The target is a Sel1 repeat protein from Enterobacteriaceae: MKYLFLFLLVFTSGAAVATEPGSQYQQQAEAGDRRAQYYLADTWVSSGDYQKAEYWAQKAAAQGDGDALALLAQLKIRNPQQADYPQARQLAEKAVEAGSKSGEIVLARVLVNRQAGATDVAHAITLLQDAARDSESDAAVDAQMLLGLIYASGVHGPEDDVKASEYFKGSSSLSRTAMPNTGPG

The starting binder is a nanobody, numbered sequentially along its chain: EVQLVESGGGLVQPGGSLTLSCAASGFDFRNYIMAWYRQAPGKKRELVAGIISKAFTNYADSVKGRFTISRDNAKNSVYLQMNSLRAEDTAVYYCAAIGLFMYEMSEYQYWGQGTLVTVSS

Folding the sequences together gives this model.
Amino acid sequence: MKYLFLFLLVFTSGAAVATEPGSQYQQQAEAGDRRAQYYLADTWVSSGDYQKAEYWAQKAAAQGDGDALALLAQLKIRNPQQADYPQARQLAEKAVEAGSKSGEIVLARVLVNRQAGATDVAHAITLLQDAARDSESDAAVDAQMLLGLIYASGVHGPEDDVKASEYFKGSSSLSRTAMPNTGPG
Amino acid sequence: EVQLVESGGGLVQPGGSLTLSCAASGFDFRNYIMAWYRQAPGKKRELVAGIISKAFTNYADSVKGRFTISRDNAKNSVYLQMNSLRAEDTAVYYCAAIGLFMYEMSEYQYWGQGTLVTVSS
């Protein structure tokens, strides 16, 4: 078969080249494509190479990519022993200004964290409710989970177990993402 | 400096009871999920119970109905009441803290030193 013979030649000549996570974005990212740079950075996060993730996220963020700004903000706080909350807040605020729902998620995480300074839980709830409105995004799942945690923990005021349960169910219905195995004991 | 200090372990006969305590310091206790894990000799560490609040708790199937987790945010403490103890409950019990709003980043959780529970006749 003509195509089978051609595929074998291409496979043997090119198949030995190392294939890395996100290789489908590599050429476009090197050419300066903002979205490819973000997707490549996100792929490196999933692979656990946070240095490469930061490298590509910085390139996308320099072009105004809101999701890359959110990714950089999250990288600043992923290790609580080395977290830079002031810079994470700055990056997340810029991400929100650029229209990123992931930016709303990260900013809300900073706003409810007392280790980051003065809290603003009301603002965090507003951001998370906005992120949750886009029911087809991964950000909506995270937003509903975080809203559930705010009401379950009582960081906003008295615990509201009904609201917490409703938000936890909403995050589960959008995704089979594992919720904390919690509930009325 | 983060510290989790377990206490209350010891030797107990089958059918007996123990209460484990974990005193926490160095972090904002209300912003953490608290948990008890255990590790039996030659076995992997396993989740026993977790707590966000009184209304939101989780238990391993092997301990449901026998163990009760609780927390006291005013005392920065978490407790494990263990009733109807069995030989298979023999393990080192560890207190753990997981960032409530960073829960998906569980690689950065805090651990206590552990307290030994031995159930033997």

All structures and effects on binding described here are computed predictions, not measurements.

The first variant carries E107F in the binder's CDR3, replacing a glutamate that forms a salt bridge with target R78. It is predicted to bind worse than the starting design, which remains the template for further changes. F107 finds no steady partner, and as the pose shifts, binder M102 and Y103 lose their respective contacts with target I77 and L149. The missing charge pair is a likely part of the cost.

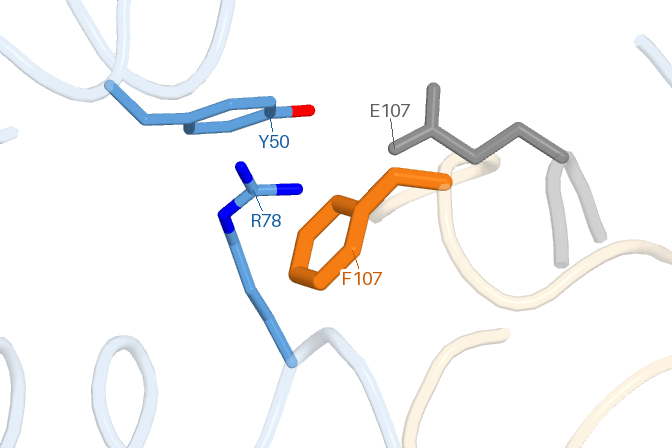
E107F beside target Y50 and R78, with the old side chain in gray, the new one in orange and target residues in blue. Only one of the repeated predictions is pictured each time, with dashes for its possible hydrogen bonds; the text follows the consensus of the predictions, so the two can differ.

Y103V shortens a CDR3 side chain that lies against target M145 and L149. Modelled binding holds about steady, and the template is unchanged. In a shifted pose, V103 touches target A178 and hydrogen-bonds through its backbone to target R109, while binder S53 loses its bond to target A152. Gains and losses appear to cancel.

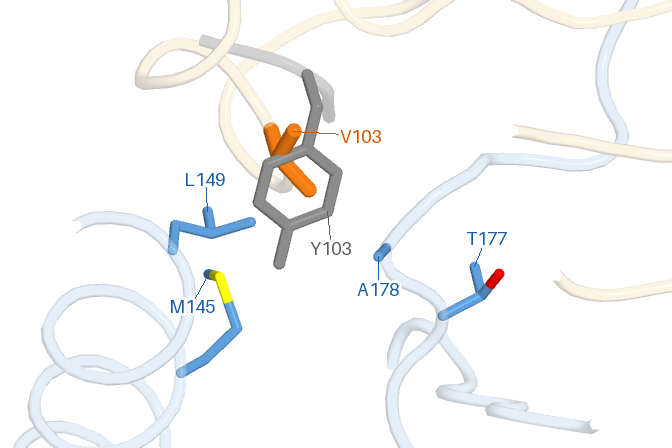
Y103V with target M145, L149, T177 and A178.

D28T and I52L are made together. In the template, D28 of CDR1 rests on target R114, and I52 of CDR2 on target A152 and S153. The prediction for this variant is weaker binding. T28 only grazes R114, L52 keeps A152 but not S153, and binder S53 loses its hydrogen bond to the A152 backbone. Leucine's different branching may disturb this patch, but either change could be responsible.

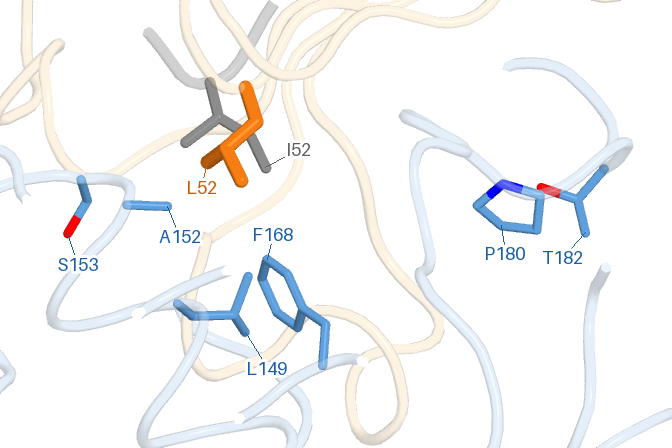
I52L with target L149, A152, S153 and F168.

I52S, on its own, puts a small polar side chain where isoleucine meets target A152 and S153. Predicted engagement of the target wanes sharply. The binder can no longer be placed with confidence, so no new contacts can be described. Nonpolar bulk at this position plausibly helps seat CDR2 against the target helix.

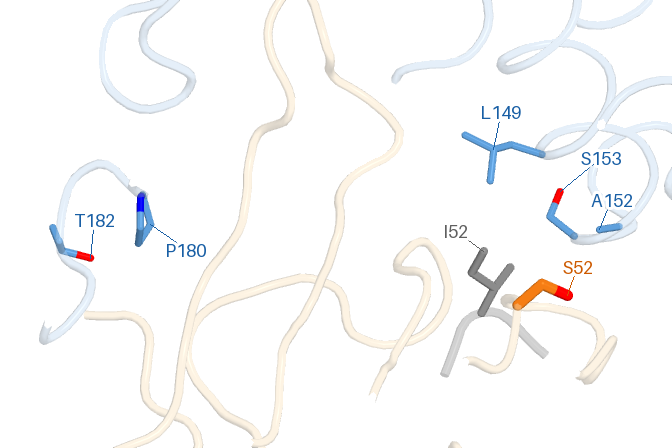
I52S with target L149, A152, S153, P180 and T182.

Y108K replaces a CDR3 tyrosine that hydrogen-bonds to target R78 and lies along R78, N79 and P80. The variant loses predicted affinity. K108 makes no lasting contact with the target. A flexible cation is probably a poor substitute for a flat ring here, particularly next to an arginine of the same charge.

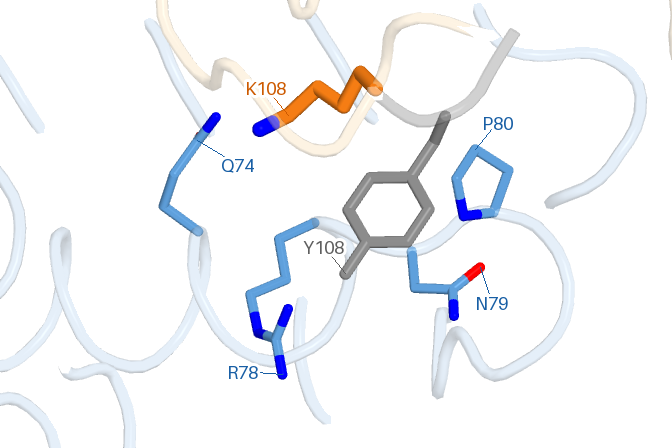
Y108K with target Q74, R78, N79 and P80.

F56I removes the CDR2 ring that sits among target A152, D161, A164 and F168. In the model, this leaves the binder about as good as before, and the template stays. I56 only brushes the site. As the pose shifts, binder Y37 gains target P180, while binder Y108 lets go of target R78 and N79. A smaller nonpolar residue seems tolerable, perhaps because contacts elsewhere compensate.

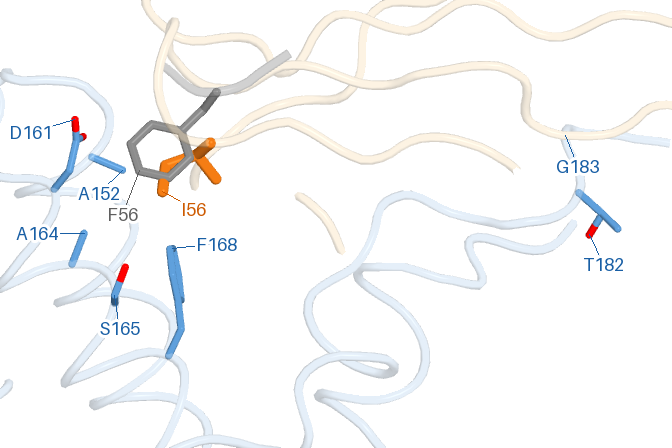
F56I with target A152, D161, A164 and F168.

F101K introduces a charge into CDR3, where phenylalanine nestles among target V112, L146, L149, I150 and V155 and bonds through its backbone to target R109. The variant is predicted to bind far worse. K101 merely skims target R109 and D142, the pose moves, and binder I52 and S53 lose their hold on target A152. This aliphatic patch presumably offers nothing to repay stripping water from a lysine.

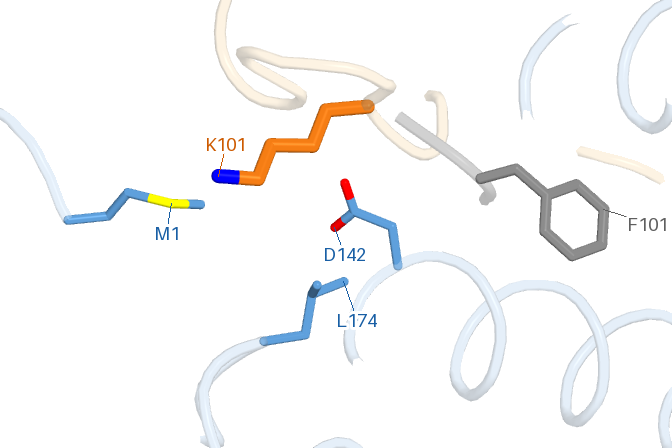
F101K, with the old binder laid onto the new pose, near target M1, D142 and L174.

I33K alters a CDR1 residue that has no steady contact with the target. Modelled binding rises, and this variant becomes the template. K33 hydrogen-bonds to the backbone of target N181 and leans on T182, suggesting that its length and amino group reach a loop that isoleucine cannot hold. The pose also adjusts, bringing binder Y103 onto target Q74 and I77.

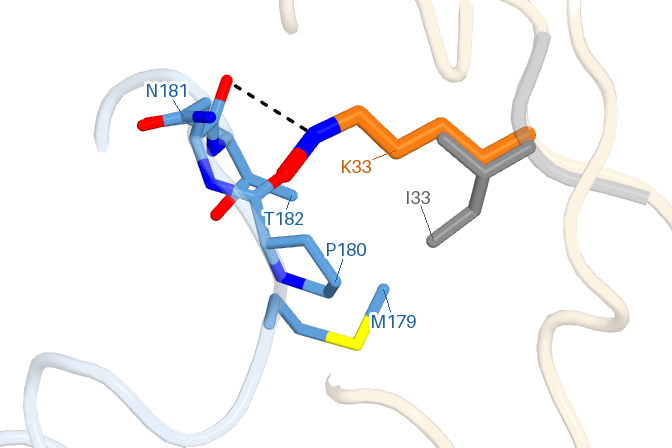
I33K with target M179, P180, N181 and T182.

On the K33 template, Y103P replaces a tyrosine now lying against target Q74, I77 and R109. Here the computed result is poorer binding, so the change is set aside. P103 touches the same residues, but the pose shifts, and binder D28, N31 and I52 lose contacts with target R114, V112 and A152, respectively. The local contacts do not explain the result; proline's backbone constraint may act at a distance.

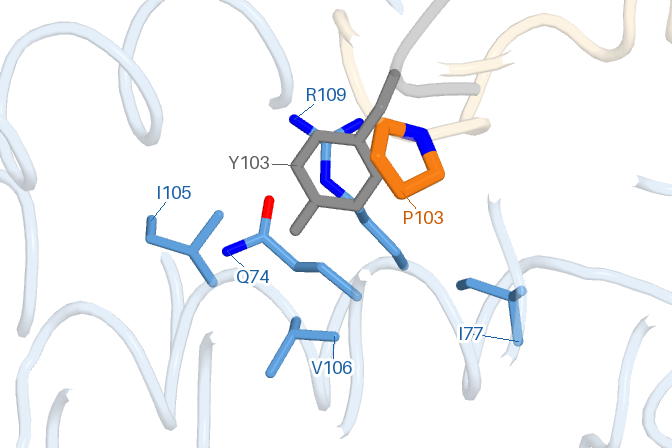
Y103P with target Q74, I77, I105, V106 and R109.

R30S shortens a CDR1 arginine that, in this template, hydrogen-bonds to the backbone of target S153. Engagement is expected to weaken. S30 bonds to target R114 instead. Serine is probably too short to span the gap to the S153 backbone, and its new bond appears not to make up for the old one.

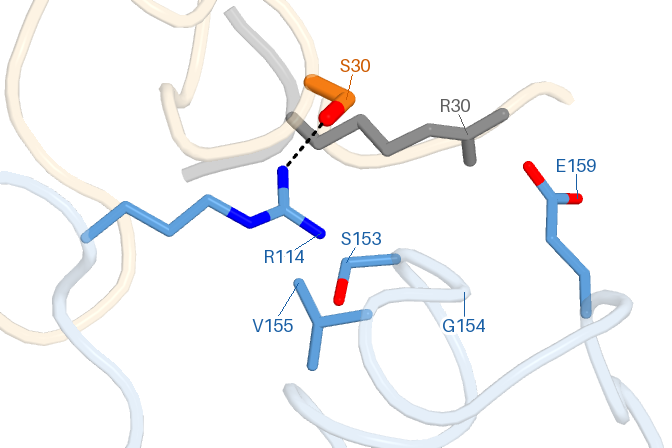
R30S with target R114, S153, G154, V155 and E159.

M102S trims a CDR3 methionine that touches target P80 and bonds through its backbone to target R109. The variant gains predicted affinity and becomes the template, carrying K33 and S102. The backbone bond survives without the P80 contact, and in the adjusted pose binder K33 meets target M179 while binder Q109 takes up P80. The main chain seems to do the work at position 102, and a smaller side chain may let the loop settle.

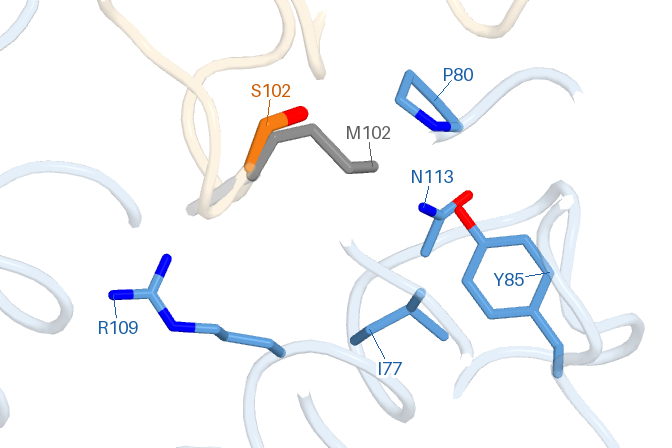
M102S with target I77, P80, Y85, R109 and N113.

Y103R exchanges a tyrosine that now contacts target Q74, I77, R78 and R109, with a hydrogen bond to the last. In the model, this leaves the binder much worse at binding. R103 retains only Q74, and binder K33 and I52 slip off target M179 and A152. Repulsion from the flanking target arginines is a likely cause.

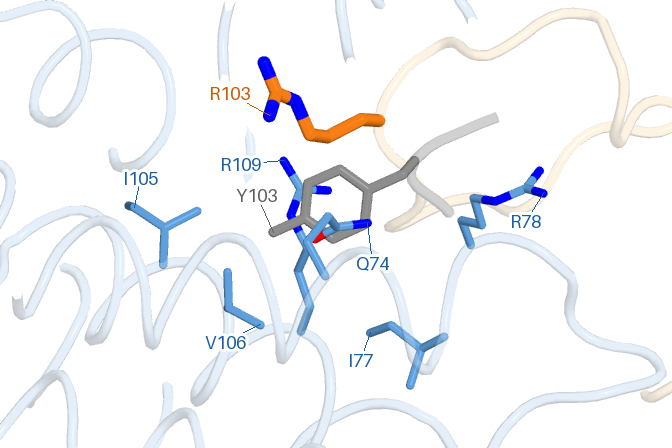
Y103R with target Q74, I77, R78 and R109.

Y103T places a small, neutral residue at the same site, where tyrosine spans target Q74, I77, R78 and R109. The variant is predicted to bind worse than the template. T103 reaches only I77, and the shifted pose brings binder E104 near the like-charged target D142. Lost packing may matter in this setting, although the similarly sized valine is tolerated in the starting design, where the loop sits differently.

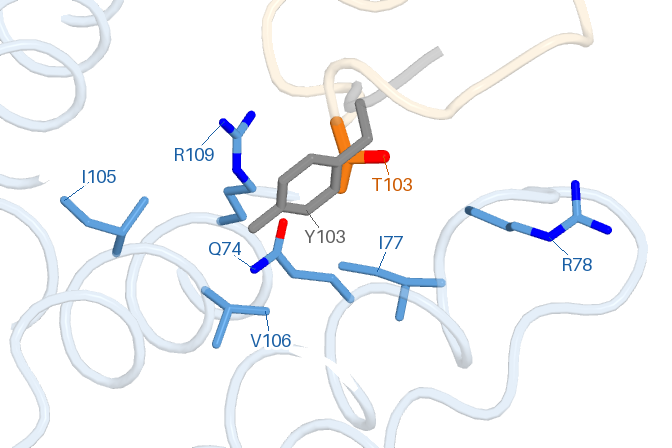
Y103T with target Q74, I77, R78 and R109.

Y103P is next combined with E107K. The tyrosine contacts target Q74, I77, R78 and R109, whereas the glutamate by now only grazes target P184. Modelled binding improves, and both changes enter the template. P103 keeps the tyrosine's packing partners, and K107 hydrogen-bonds to target Y50 despite lying near the positive R78. The pose shifts so that binder A35 and Y37 meet target M179, with Y37 also on P180. Since proline alone fares worse on an earlier template and E107K is not tested alone, neither can take the credit.

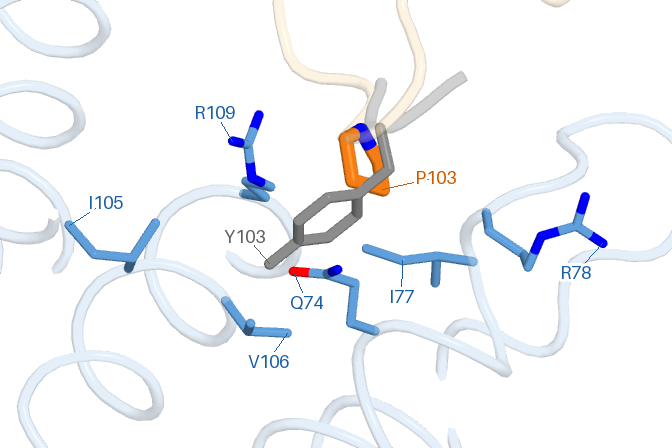
Y103P in the paired variant, with target Q74, I77, R78 and R109.

F56K puts lysine in place of the ring lying among target A152, D161, A164, F168 and L174. The prediction is a large loss of binding. K56 keeps only F168 and forms no salt bridge with D161, and binder R45 loses its backbone bond to target G183. Given the earlier tolerance of isoleucine, the site seems to prefer nonpolar surface despite its acidic residue.

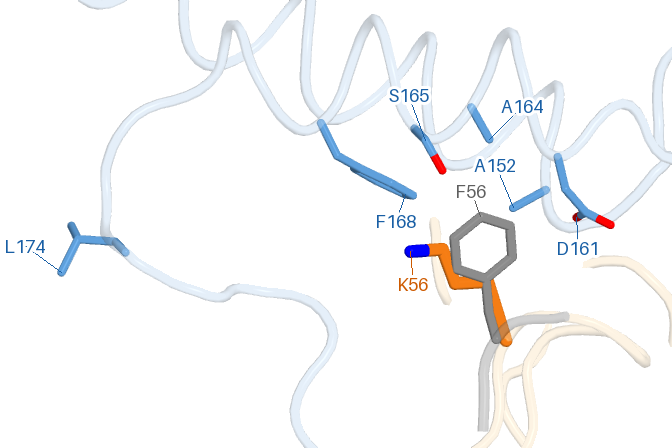
F56K with target A152, D161, A164, F168 and L174.

Q109L and Y110S alter the end of CDR3, where glutamine touches target P180 and tyrosine touches target Q81. Predicted engagement persists about unchanged, and the template is kept. L109 covers target M179 as well as P180, S110 has no steady partner, and binder Y37 and L47 give up some packing on that same target loop. The added nonpolar contact may offset these losses.

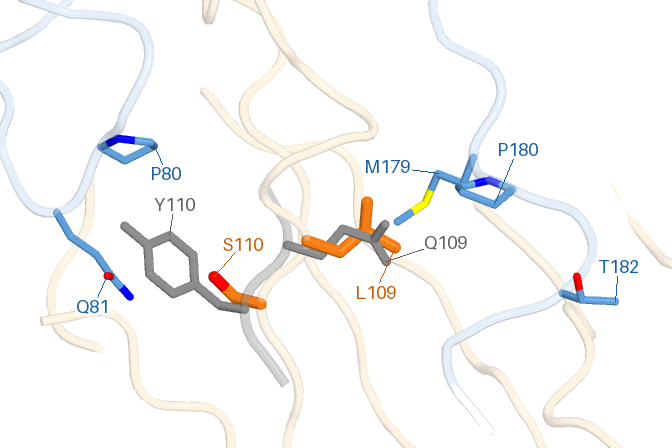
Q109L and Y110S with target P80, Q81, M179 and P180.

K33V is paired with E104F. In the template, K33 bonds to the backbone of target T177 and rests on M179, while E104 forms a salt bridge with target R78. The variant loses a great deal of predicted affinity. F104 lies against target V45, Y50 and R78, but V33 makes no steady contact, and binder A35 and Y37 come away from M179. New packing apparently cannot replace what is lost, though the cost cannot be divided between the changes.

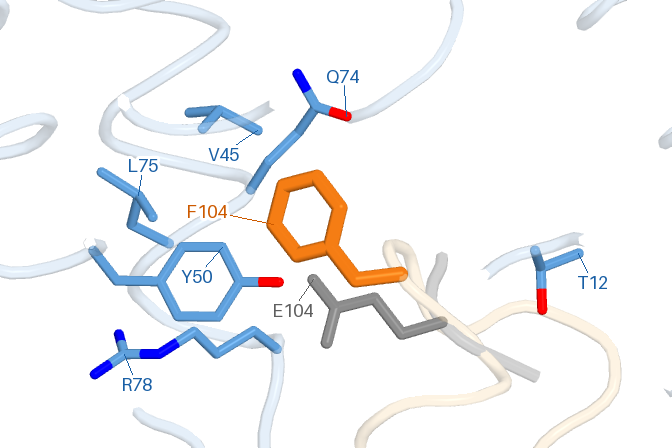
E104F with target V45, Y50, Q74, L75 and R78.

K33L and Y110L replace the lysine that holds target T177 and M179 and the tyrosine on target Q81. In the model, the pair leaves the binder worse at binding. L110 moves to target P80, L33 finds no stable partner, and binder A35 and Y37 again lose M179. The recurrence suggests that lysine helps secure this loop, although the change at 110 may contribute.

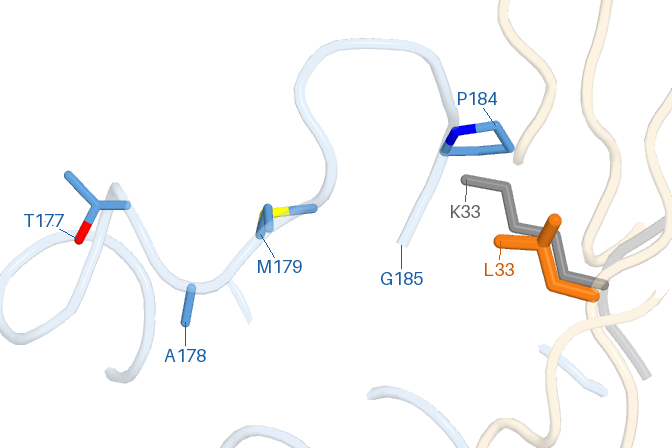
K33L with target T177, A178, M179, P184 and G185.

The best design overall carries I33K, M102S, Y103P and E107K. It has a confidently modelled interface and is predicted to bind far better than the start: EVQLVESGGGLVQPGGSLTLSCAASGFDFRNYKMAWYRQAPGKKRELVAGIISKAFTNYADSVKGRFTISRDNAKNSVYLQMNSLRAEDTAVYYCAAIGLFSPEMSKYQYWGQGTLVTVSS

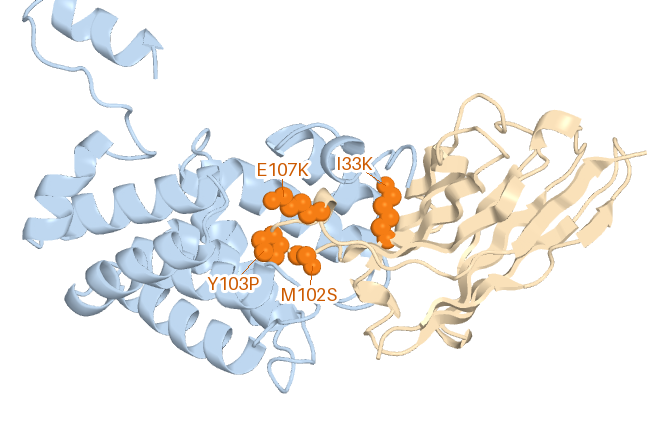
The final complex, with the target in pale blue, the binder in pale orange and side chains that differ from the start as orange spheres.

Against this target, the predictions favor a nonpolar core on the binder: F101 against target V112, L149, I150 and V155, I52 on target A152 and S153, and a hydrophobic residue at 56 beside target F168. Around that core they favor long hydrogen-bond donors that reach the target's backbone, namely R30 near target G154 and K33 at the loop around target M179, which binder A35, Y37 and L47 also cover. Target R78 is met by the ring of binder Y108 and the charge of binder E104.

Within CDR3, a small residue at 102 is favored, keeping its backbone bond to target R109. Position 103 depends on context: tyrosine suits the surface around target Q74 and I77, and proline comes out ahead only in the design that also has S102 and K107. The predictions disfavor positive charge at binder positions 56, 101, 103 and 108, serine at 30 or 52, and, on evidence partly from paired changes, an aliphatic residue at 33.